# A nanobody against an integron gene cassette protein

A tryptophan, with its broad indole ring, stood in a loop beside the strands of the target, a bacterial integron gene cassette protein. The binder was a 122-residue nanobody with three recognition loops, CDR1, CDR2 and CDR3.

Target sequence: MNQAIHFKTSMFDVSKEKENPINPIYGLSLLEWLRKKLEGRIDITEPDAEDWGWFSELEYEGNNYLIGACAFFEKGDDSTSEIEWVFQVHKHRNLKEKLFGQNKMTDSDGCFLFFKGLFDQEPGIKEVGVA

Starting nanobody: EVKLVESGGGLVQPGGSLRLSCAASGFPFPFPRMAWYRQTPGKQRDLVADITLTGRTNYGDSVKGRFTISRDNTKNTVYLQMNSLKPEDTAVYYCTADPSPNASGPSSSTSWGQGTQVTVSS

This is the structural model for those sequences.
């Protein structure tokens, strides 16, 4: 079951993004861009940081999701070059759904496919794949 | 909290094989990078192998051709198939998970398992 989309892009200078206050993990730029791009269509929360990365939350077609973004970038890398990215989607399920095996994340999940399509169509994003 | 649980270690004769497993939890996604390190007493932990979410792998020179790293993203689990084992492979093997795919080595963001002992002895 796929929960990740990977691609390459030079659209973001990740060296200029606000630093994750916990660990040196980059990804904020993509989430900020998505929130702005989808304003008025999907309500995406302001990105927040954890020890494992940057994330936002959203509701899509009656389900709640957590989305995460990570750039293949370490301090000192060339931030102006094309960088590989991983974008991940996690479907929240309530306790009853988990206990009874209901509403599981699938390869055909509407939210996952929505973001896949969005990245497929973006001119500045290349080599889109799923993992 | 991220947790990593290794299994599959043990005692094996030279030339034998073992398969290590490491199950990760406490992270809502498959980790961008997972790896195996090993350590003998009095030495630094050495990279054995790593693997990215997209399946790209690296191996330490001493294990190339004998060890194979793989992962199952649906189970958030990484494996190390160890073939043609030698006495110098004796070590504690540690599973790691990184939220960044470009980790050039262990960092403060790296999660570590408790380790599993592998002993290669006749």
């Amino acid at each position: 079951m796929n929960q990740a989309i990977h691609f390459k892009t030079s659209m973001f200078d990740v060296s200029k993004e606000k630093e994750n206050p916990i660990n040196p993990i980059y990804g904020l730029s993509l989430l900020e861009w998505l929130r702005k791009k989808l304003e008025g269509r999907i309500d995406i929360t302001e990105p927040d940081a954890e020890d494992w990365g940057w994330f936002s939350e959203l509701e899509y077609e009656g389900n709640n999701y957590l989305i995460g973004a990570c750039a293949f970038f370490e301090k000192g890398d060339d931030s102006t070059s094309e960088i590989e990215w991983v974008f991940q989607v996690h479907k929240h399920r309530n306790l009853k759904e988990k206990l009874f095996g209901q509403n599981k994340m699938t390869d055909s999940d509407g939210c996952f496919l929505f973001f896949k399509g969005l990245f497929d169509q973006e001119p500045g994003i290349k080599e889109v794949g799923v993992a | 909290e991220v947790k990593l649980v290794e299994s599959g270690g043990g005692l094996v004769q030279p030339g034998g094989s073992l398969r290590l497993s490491c199950a990760a939890s406490g992270f809502p996604f498959p980790f961008p990078r997972m790896a195996w390190y090993r350590q003998t007493p009095g030495k630094q932990r050495d990279l054995v192998a790593d693997i990215t979410l997209t399946g790209r792998t690296n191996y330490g020179d001493s294990v190339k051709g004998r060890f194979t790293i793989s992962r199952d993203n649906t189970k958030n689990t990484v494996y190390l198939q160890m073939n043609s084992l030698k006495p110098e492979d004796t070590a504690v093997y540690y599973c790691t998970a990184d939220p960044s795919p470009n980790a050039s080595g262990p960092s403060s963001s790296t999660s570590w398992g408790q380790g599993t002992q592998v002993t290669v002895s006749s």

All structures and binding effects here were computed, not measured, and may be mistaken. Each design was made from, and compared with, the best so far, called the reference. Its edits were carried forward only if it became the new reference.

## The CDR1 and CDR3 loops

The starting nanobody had no reliable pose on the target, so its residues had no assignable contacts. Consider first P99->Y, in CDR3. It left predicted binding about the same. A large aromatic side chain had replaced the rigid proline, yet the pose remained uncertain.

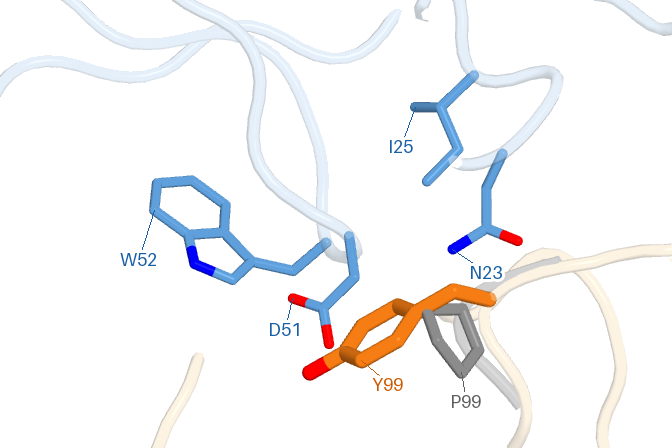
P99->Y, with the old binder laid onto the new pose, the old side chain gray, the new one orange, and target N23, I25, D51 and W52 blue. In every panel, a dashed line is a polar contact in that particular model; the discussion ignores those that don't recur across predictions.

The next design combined P28->N in CDR1 with N102->D in CDR3. When introduced together, they impaired predicted binding. One removed a backbone restraint and the other added negative charge, but no dependable pose emerged to show which mattered.

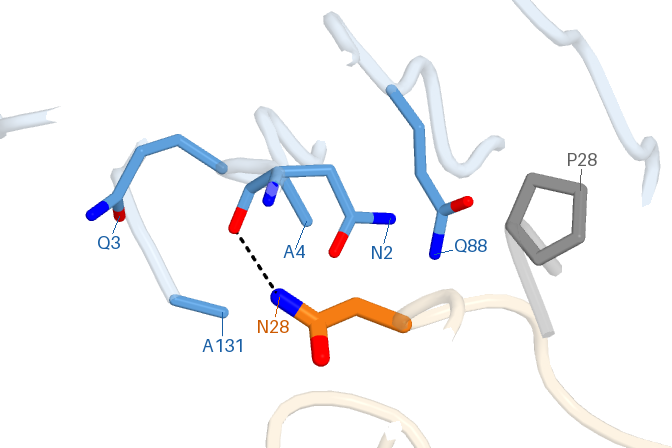
P28->N near target N2, Q3 and Q88, with the old binder overlaid on the new pose.

P99->Y returned alongside S104->R, also in CDR3. The computed verdict was essentially unchanged binding. Even with an added positive charge, the nanobody found no clear placement.

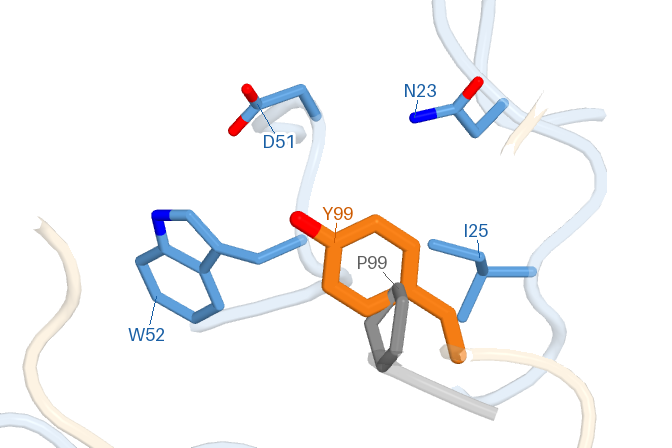
P99->Y near target N23, I25, D51 and W52.

Take next F29->A in CDR1 and R56->A in CDR2, which cut two large side chains back to methyl groups. The pair hurt predicted binding. The pose was still unresolved, so contacts could not explain the loss.

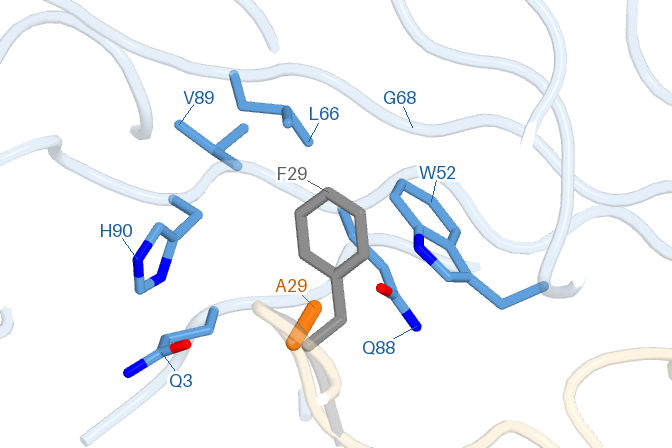
F29->A near target W52, L66, Q88 and H90.

P30->L replaced a CDR1 proline with leucine. Introduced alone, it greatly improved predicted binding, and this design became the reference. The nanobody now had a well-defined pose, with the backbone of L30 hydrogen-bonded to Q88 on a target strand. Proline lacks an amide hydrogen and restricts the backbone, so its removal probably let the loop settle and form that bond.

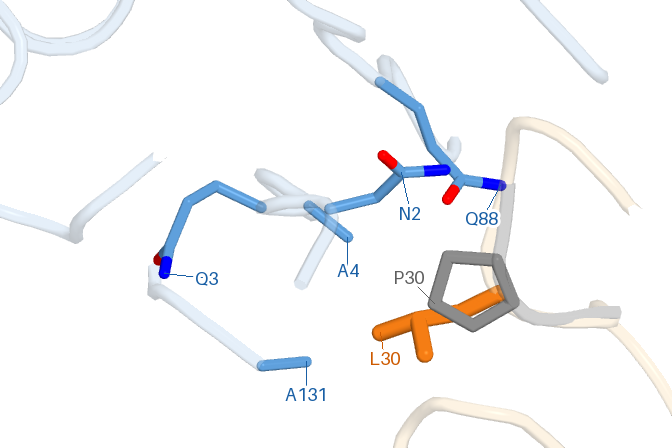
P30->L near target N2, Q3 and Q88.

## CDR2 and CDR1 along the target's strands

T54->S removed a methyl group from a CDR2 threonine that lay against target H6 and E84 and hydrogen-bonded to E84. The verdict was little change in predicted binding. Serine kept the bond and the H6 contact, while binder P101 and S109 gained contacts with target A71 and N23, respectively. The methyl group appeared dispensable.

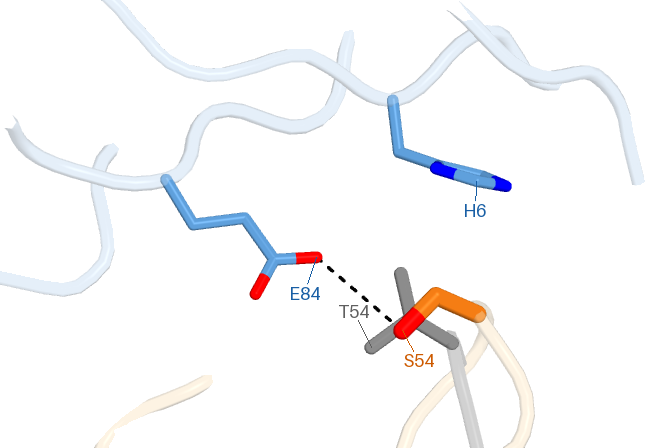
T54->S beside target H6 and E84.

Now consider T54->N at the same position, together with F29->Y. The binder's F29 ring had nestled in a pocket formed by target W52, L66, I67, G68, Q88 and H90. The pair hurt predicted binding severely. Y29 retained only W52 and Q88, and binder P28 and S100 lost target L66 and I25. N54 still bonded to target E84 and touched H6 and F72. The disturbed pocket seemed the likelier cause, although this design did not separate the edits.

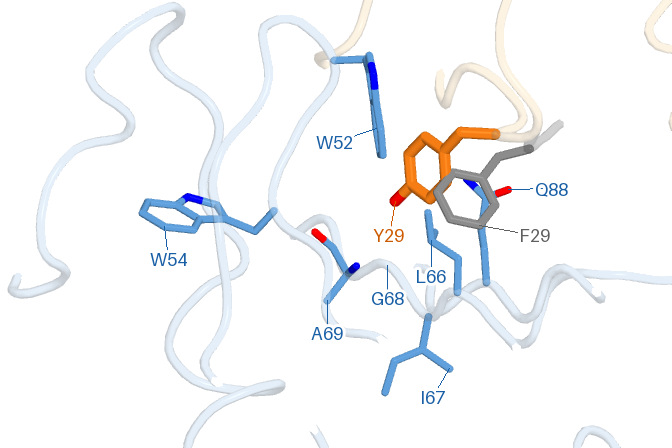
F29->Y among target W52, L66, G68 and Q88.

L53->Y enlarged a CDR2 leucine that rested on target A4 and V86. In this binder, it had no appreciable effect on predicted binding. Tyrosine also reached target H6 and A131, but binder T54 lost its H6 contact and E84 bond, and binder T52 left target F72. Gains and losses may have cancelled.

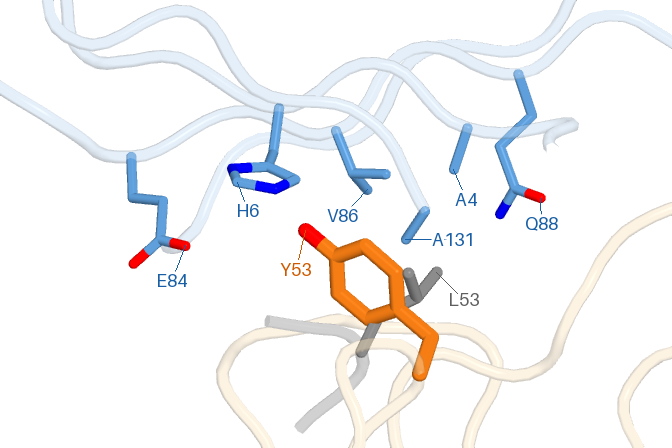
L53->Y near target A4, H6, V86 and A131.

## The pocket and its surroundings

F29->Y was next paired with S109->K, altering the pocket ring and a CDR3 serine that only grazed target N23 and D51. The computed verdict was reduced binding. Lysine made fuller contact with both, but Y29 again held only target W52 and Q88, and binder P28 lost L66. Any benefit from lysine near the acidic D51 apparently failed to offset the poorer packing.

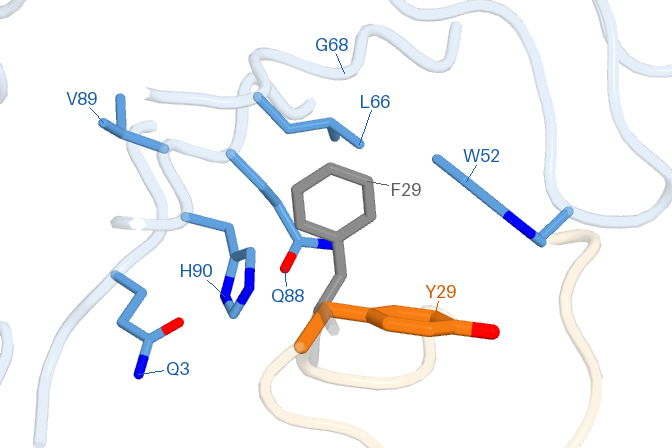
F29->Y near target W52, L66, Q88 and H90.

Take L53->M with N102->Y. The leucine had covered target A4 and V86, while the CDR3 asparagine scarcely reached E74. These edits hurt predicted binding. Methionine kept the leucine's partners and tyrosine spread over target F72, E74 and D77, but binder T52 lost F72 and binder T54 lost E84. The new ring may have gained its contacts at the expense of CDR2.

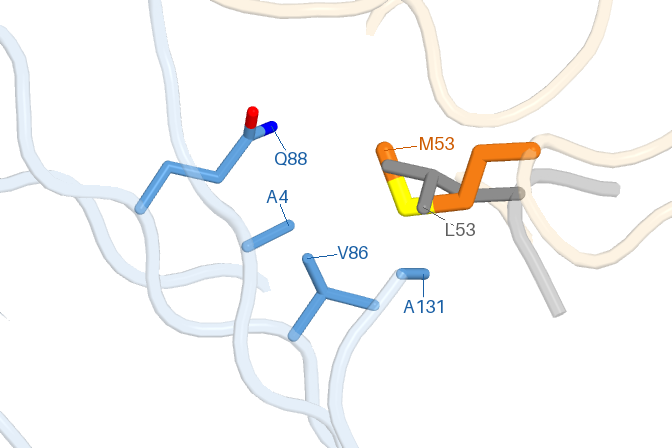
L53->M near target A4, V86 and Q88.

P28->Y and F29->N changed adjacent CDR1 residues. Beside the pocket ring, P28 had touched target L66 and H90, its backbone hydrogen-bonding to N2 and H90. Introduced together, the edits greatly impaired predicted binding, and the pose became unreliable. Losing both a rigid proline and a nonpolar ring probably unseated the loop.

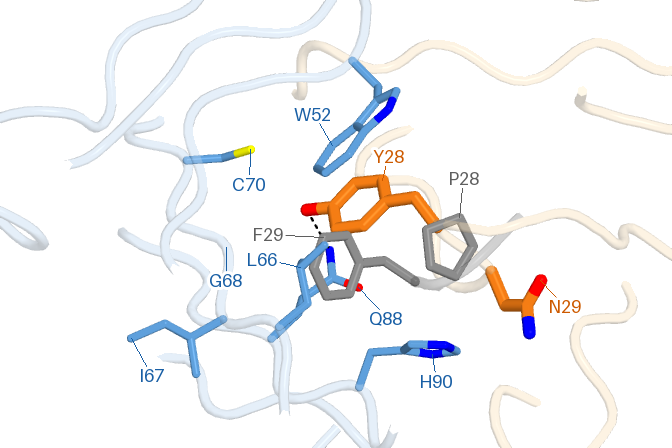
F29->N and P28->Y near target W52, L66, Q88 and H90.

R56->G and S100->E replaced a CDR2 arginine salt-bridged to target E84 and a CDR3 serine lying against target I25. The verdict was weaker predicted binding. Glycine made no lasting contact, and glutamate merely brushed target P24 and I25. The lost ion pair, the charge beside nonpolar residues, or both could have been responsible.

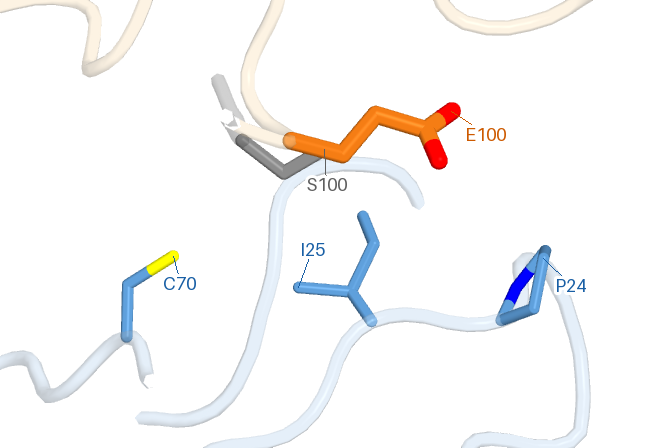
S100->E near target P24, I25 and C70.

Consider then T54->I and S100->N, replacing the threonine at target H6 and E84 and the serine at target I25. The pair helped predicted binding and joined L30 in the new reference. Isoleucine lay against H6 and E84 without the hydrogen bond, and asparagine stayed on I25. A larger nonpolar side chain may have covered the strands better, but the partners were unchanged and neither edit could be credited alone.

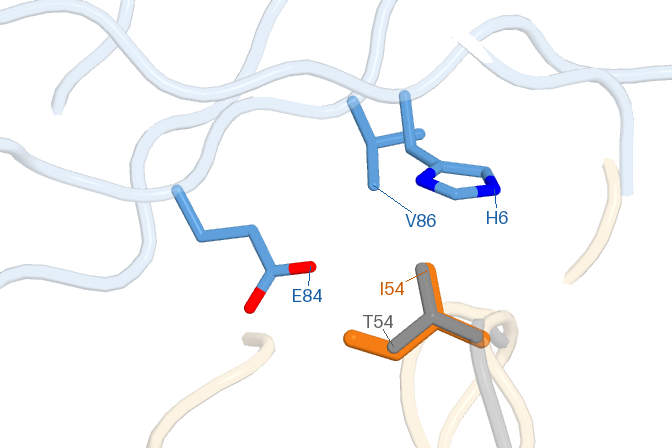
T54->I beside target H6, E84 and V86.

## CDR1 around the target's Q88

L30->N put a polar side chain of similar size where leucine had leaned on target N2 and Q3. When introduced, it impaired predicted binding. Asparagine preserved the backbone bond to target Q88 and bonded to the backbone of N2, but the leucine's packing vanished, as did the contact between framework N73 and target A131. The new bond probably did not repay the lost packing and the cost of stripping water from an amide.

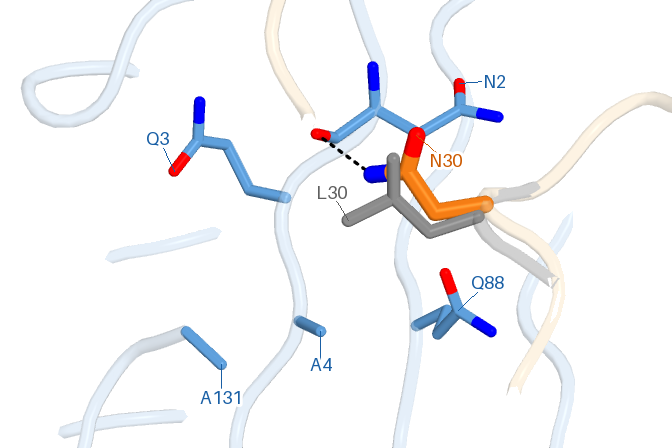
L30->N near target N2, Q3 and Q88.

F29->Q exchanged the ring in the target's W52 pocket for a flexible amide. The verdict was sharply reduced predicted binding. Q29 made only a backbone hydrogen bond to target Q88. Binder P28 gained a contact with W52, but in CDR3, N100 lost target I25 and N102 lost its bond to the backbone of target F73. Vacating the pocket seemed to loosen other parts of the interface too.

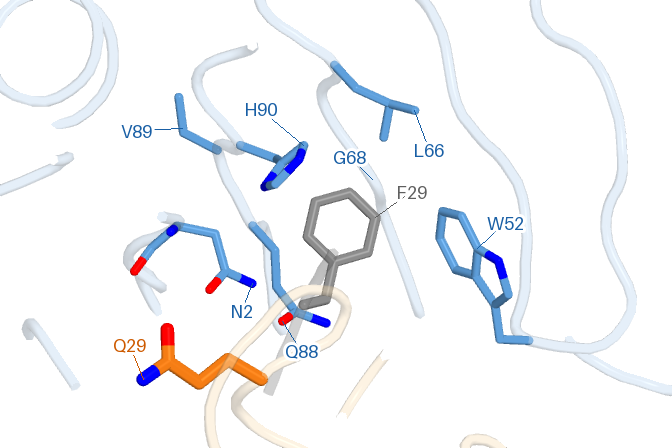
F29->Q among target W52, L66, Q88 and H90.

Take F29->M, which offered the same pocket a nonpolar chain in place of the ring. It hurt predicted binding, though less than glutamine had. Methionine retained target W52, L66, I67 and Q88 but missed G68 and H90. Hydrophobicity apparently supplied part of the fit, and a broad, flat shape the rest.

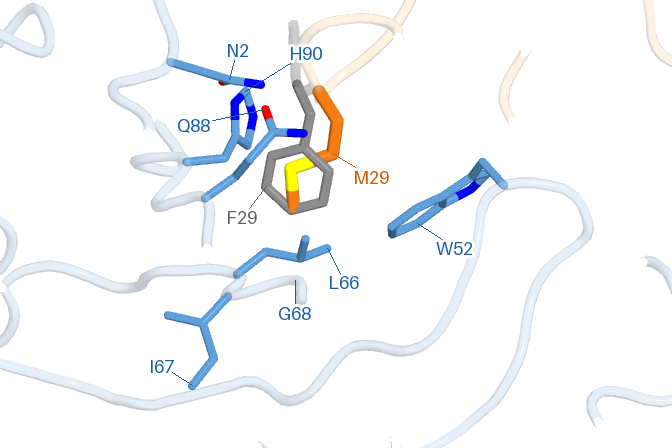
F29->M among target W52, L66, I67 and Q88.

F29->Y was then made alone, adding just a hydroxyl to the pocket ring. In this binder, it greatly impaired predicted binding. Tyrosine hydrogen-bonded to the backbone of target G68 but lost I67 and H90. Binder P28 also left H90, framework N73 left target A131, and binder S109 lost its bond to target N23. Accommodating the hydroxyl probably displaced the ring, which could also explain the earlier losses with Y29.

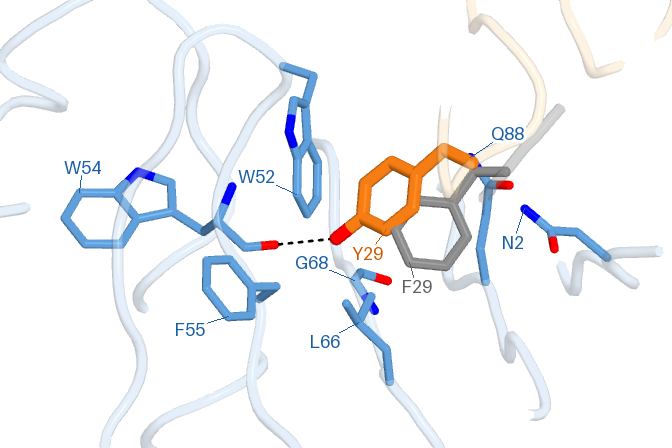
F29->Y among target W52, L66, G68 and Q88.

## CDR2 and CDR3 at the target's strands and loops

L53->I and A103->R altered the CDR2 leucine on target A4 and V86 and a CDR3 alanine with no persistent partner. The verdict was improved predicted binding, and the design became the reference. Isoleucine kept both contacts, while arginine only skimmed target N23 and P24. The contacts did not explain the gain or show which edit supplied it.

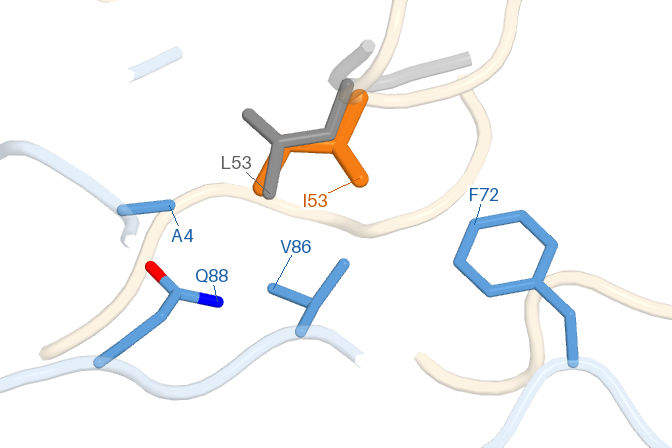
L53->I near target A4, F72, V86 and Q88.

## The whole interface

This last reference was the best design overall. It carried P30->L, L53->I, T54->I, S100->N and A103->R, and was predicted to bind far better than the start, with a confidently modelled interface.

Final nanobody: EVKLVESGGGLVQPGGSLRLSCAASGFPFLFPRMAWYRQTPGKQRDLVADITIIGRTNYGDSVKGRFTISRDNTKNTVYLQMNSLKPEDTAVYYCTADPNPNRSGPSSSTSWGQGTQVTVSS

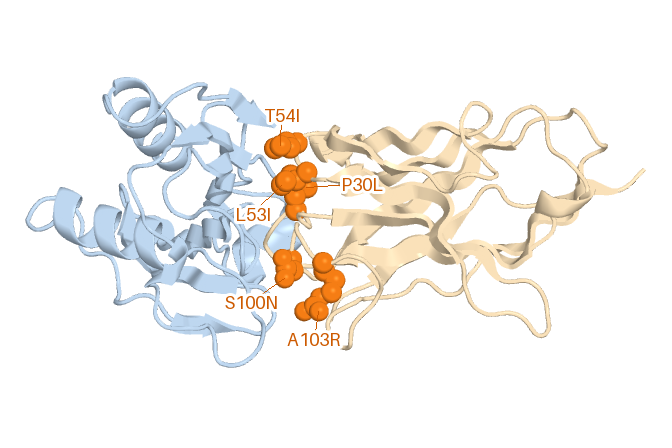
The final complex, with the target pale blue, the binder pale orange, and side chains that differ from the start as orange spheres.

Above all, the predictions favored a well-seated CDR1. Phenylalanine at binder position 29 suited the pocket lined by target W52, L66, G68 and H90 better than any replacement tried. Position 30 did best with leucine, which combined a backbone bond to target Q88 with packing on N2 and Q3. Binder P28 added backbone bonds to target N2 and H90.

In CDR2, the favored arrangement placed branched nonpolar residues at 53 and 54 over target A4, V86 and H6, with binder R56 paired to target E84. In CDR3, it placed prolines at 99 and 101 against target I25, W52, C70 and F72, and neutral asparagines at 100 and 102 bonding to the backbones of target P24 and F73. These preferences were less certain, since they rested largely on paired edits and the final model.

The predictions argued against proline at binder position 30, against polar, flexible or hydroxyl-bearing replacements at 29, and against trading close CDR1 packing for an extra hydrogen bond.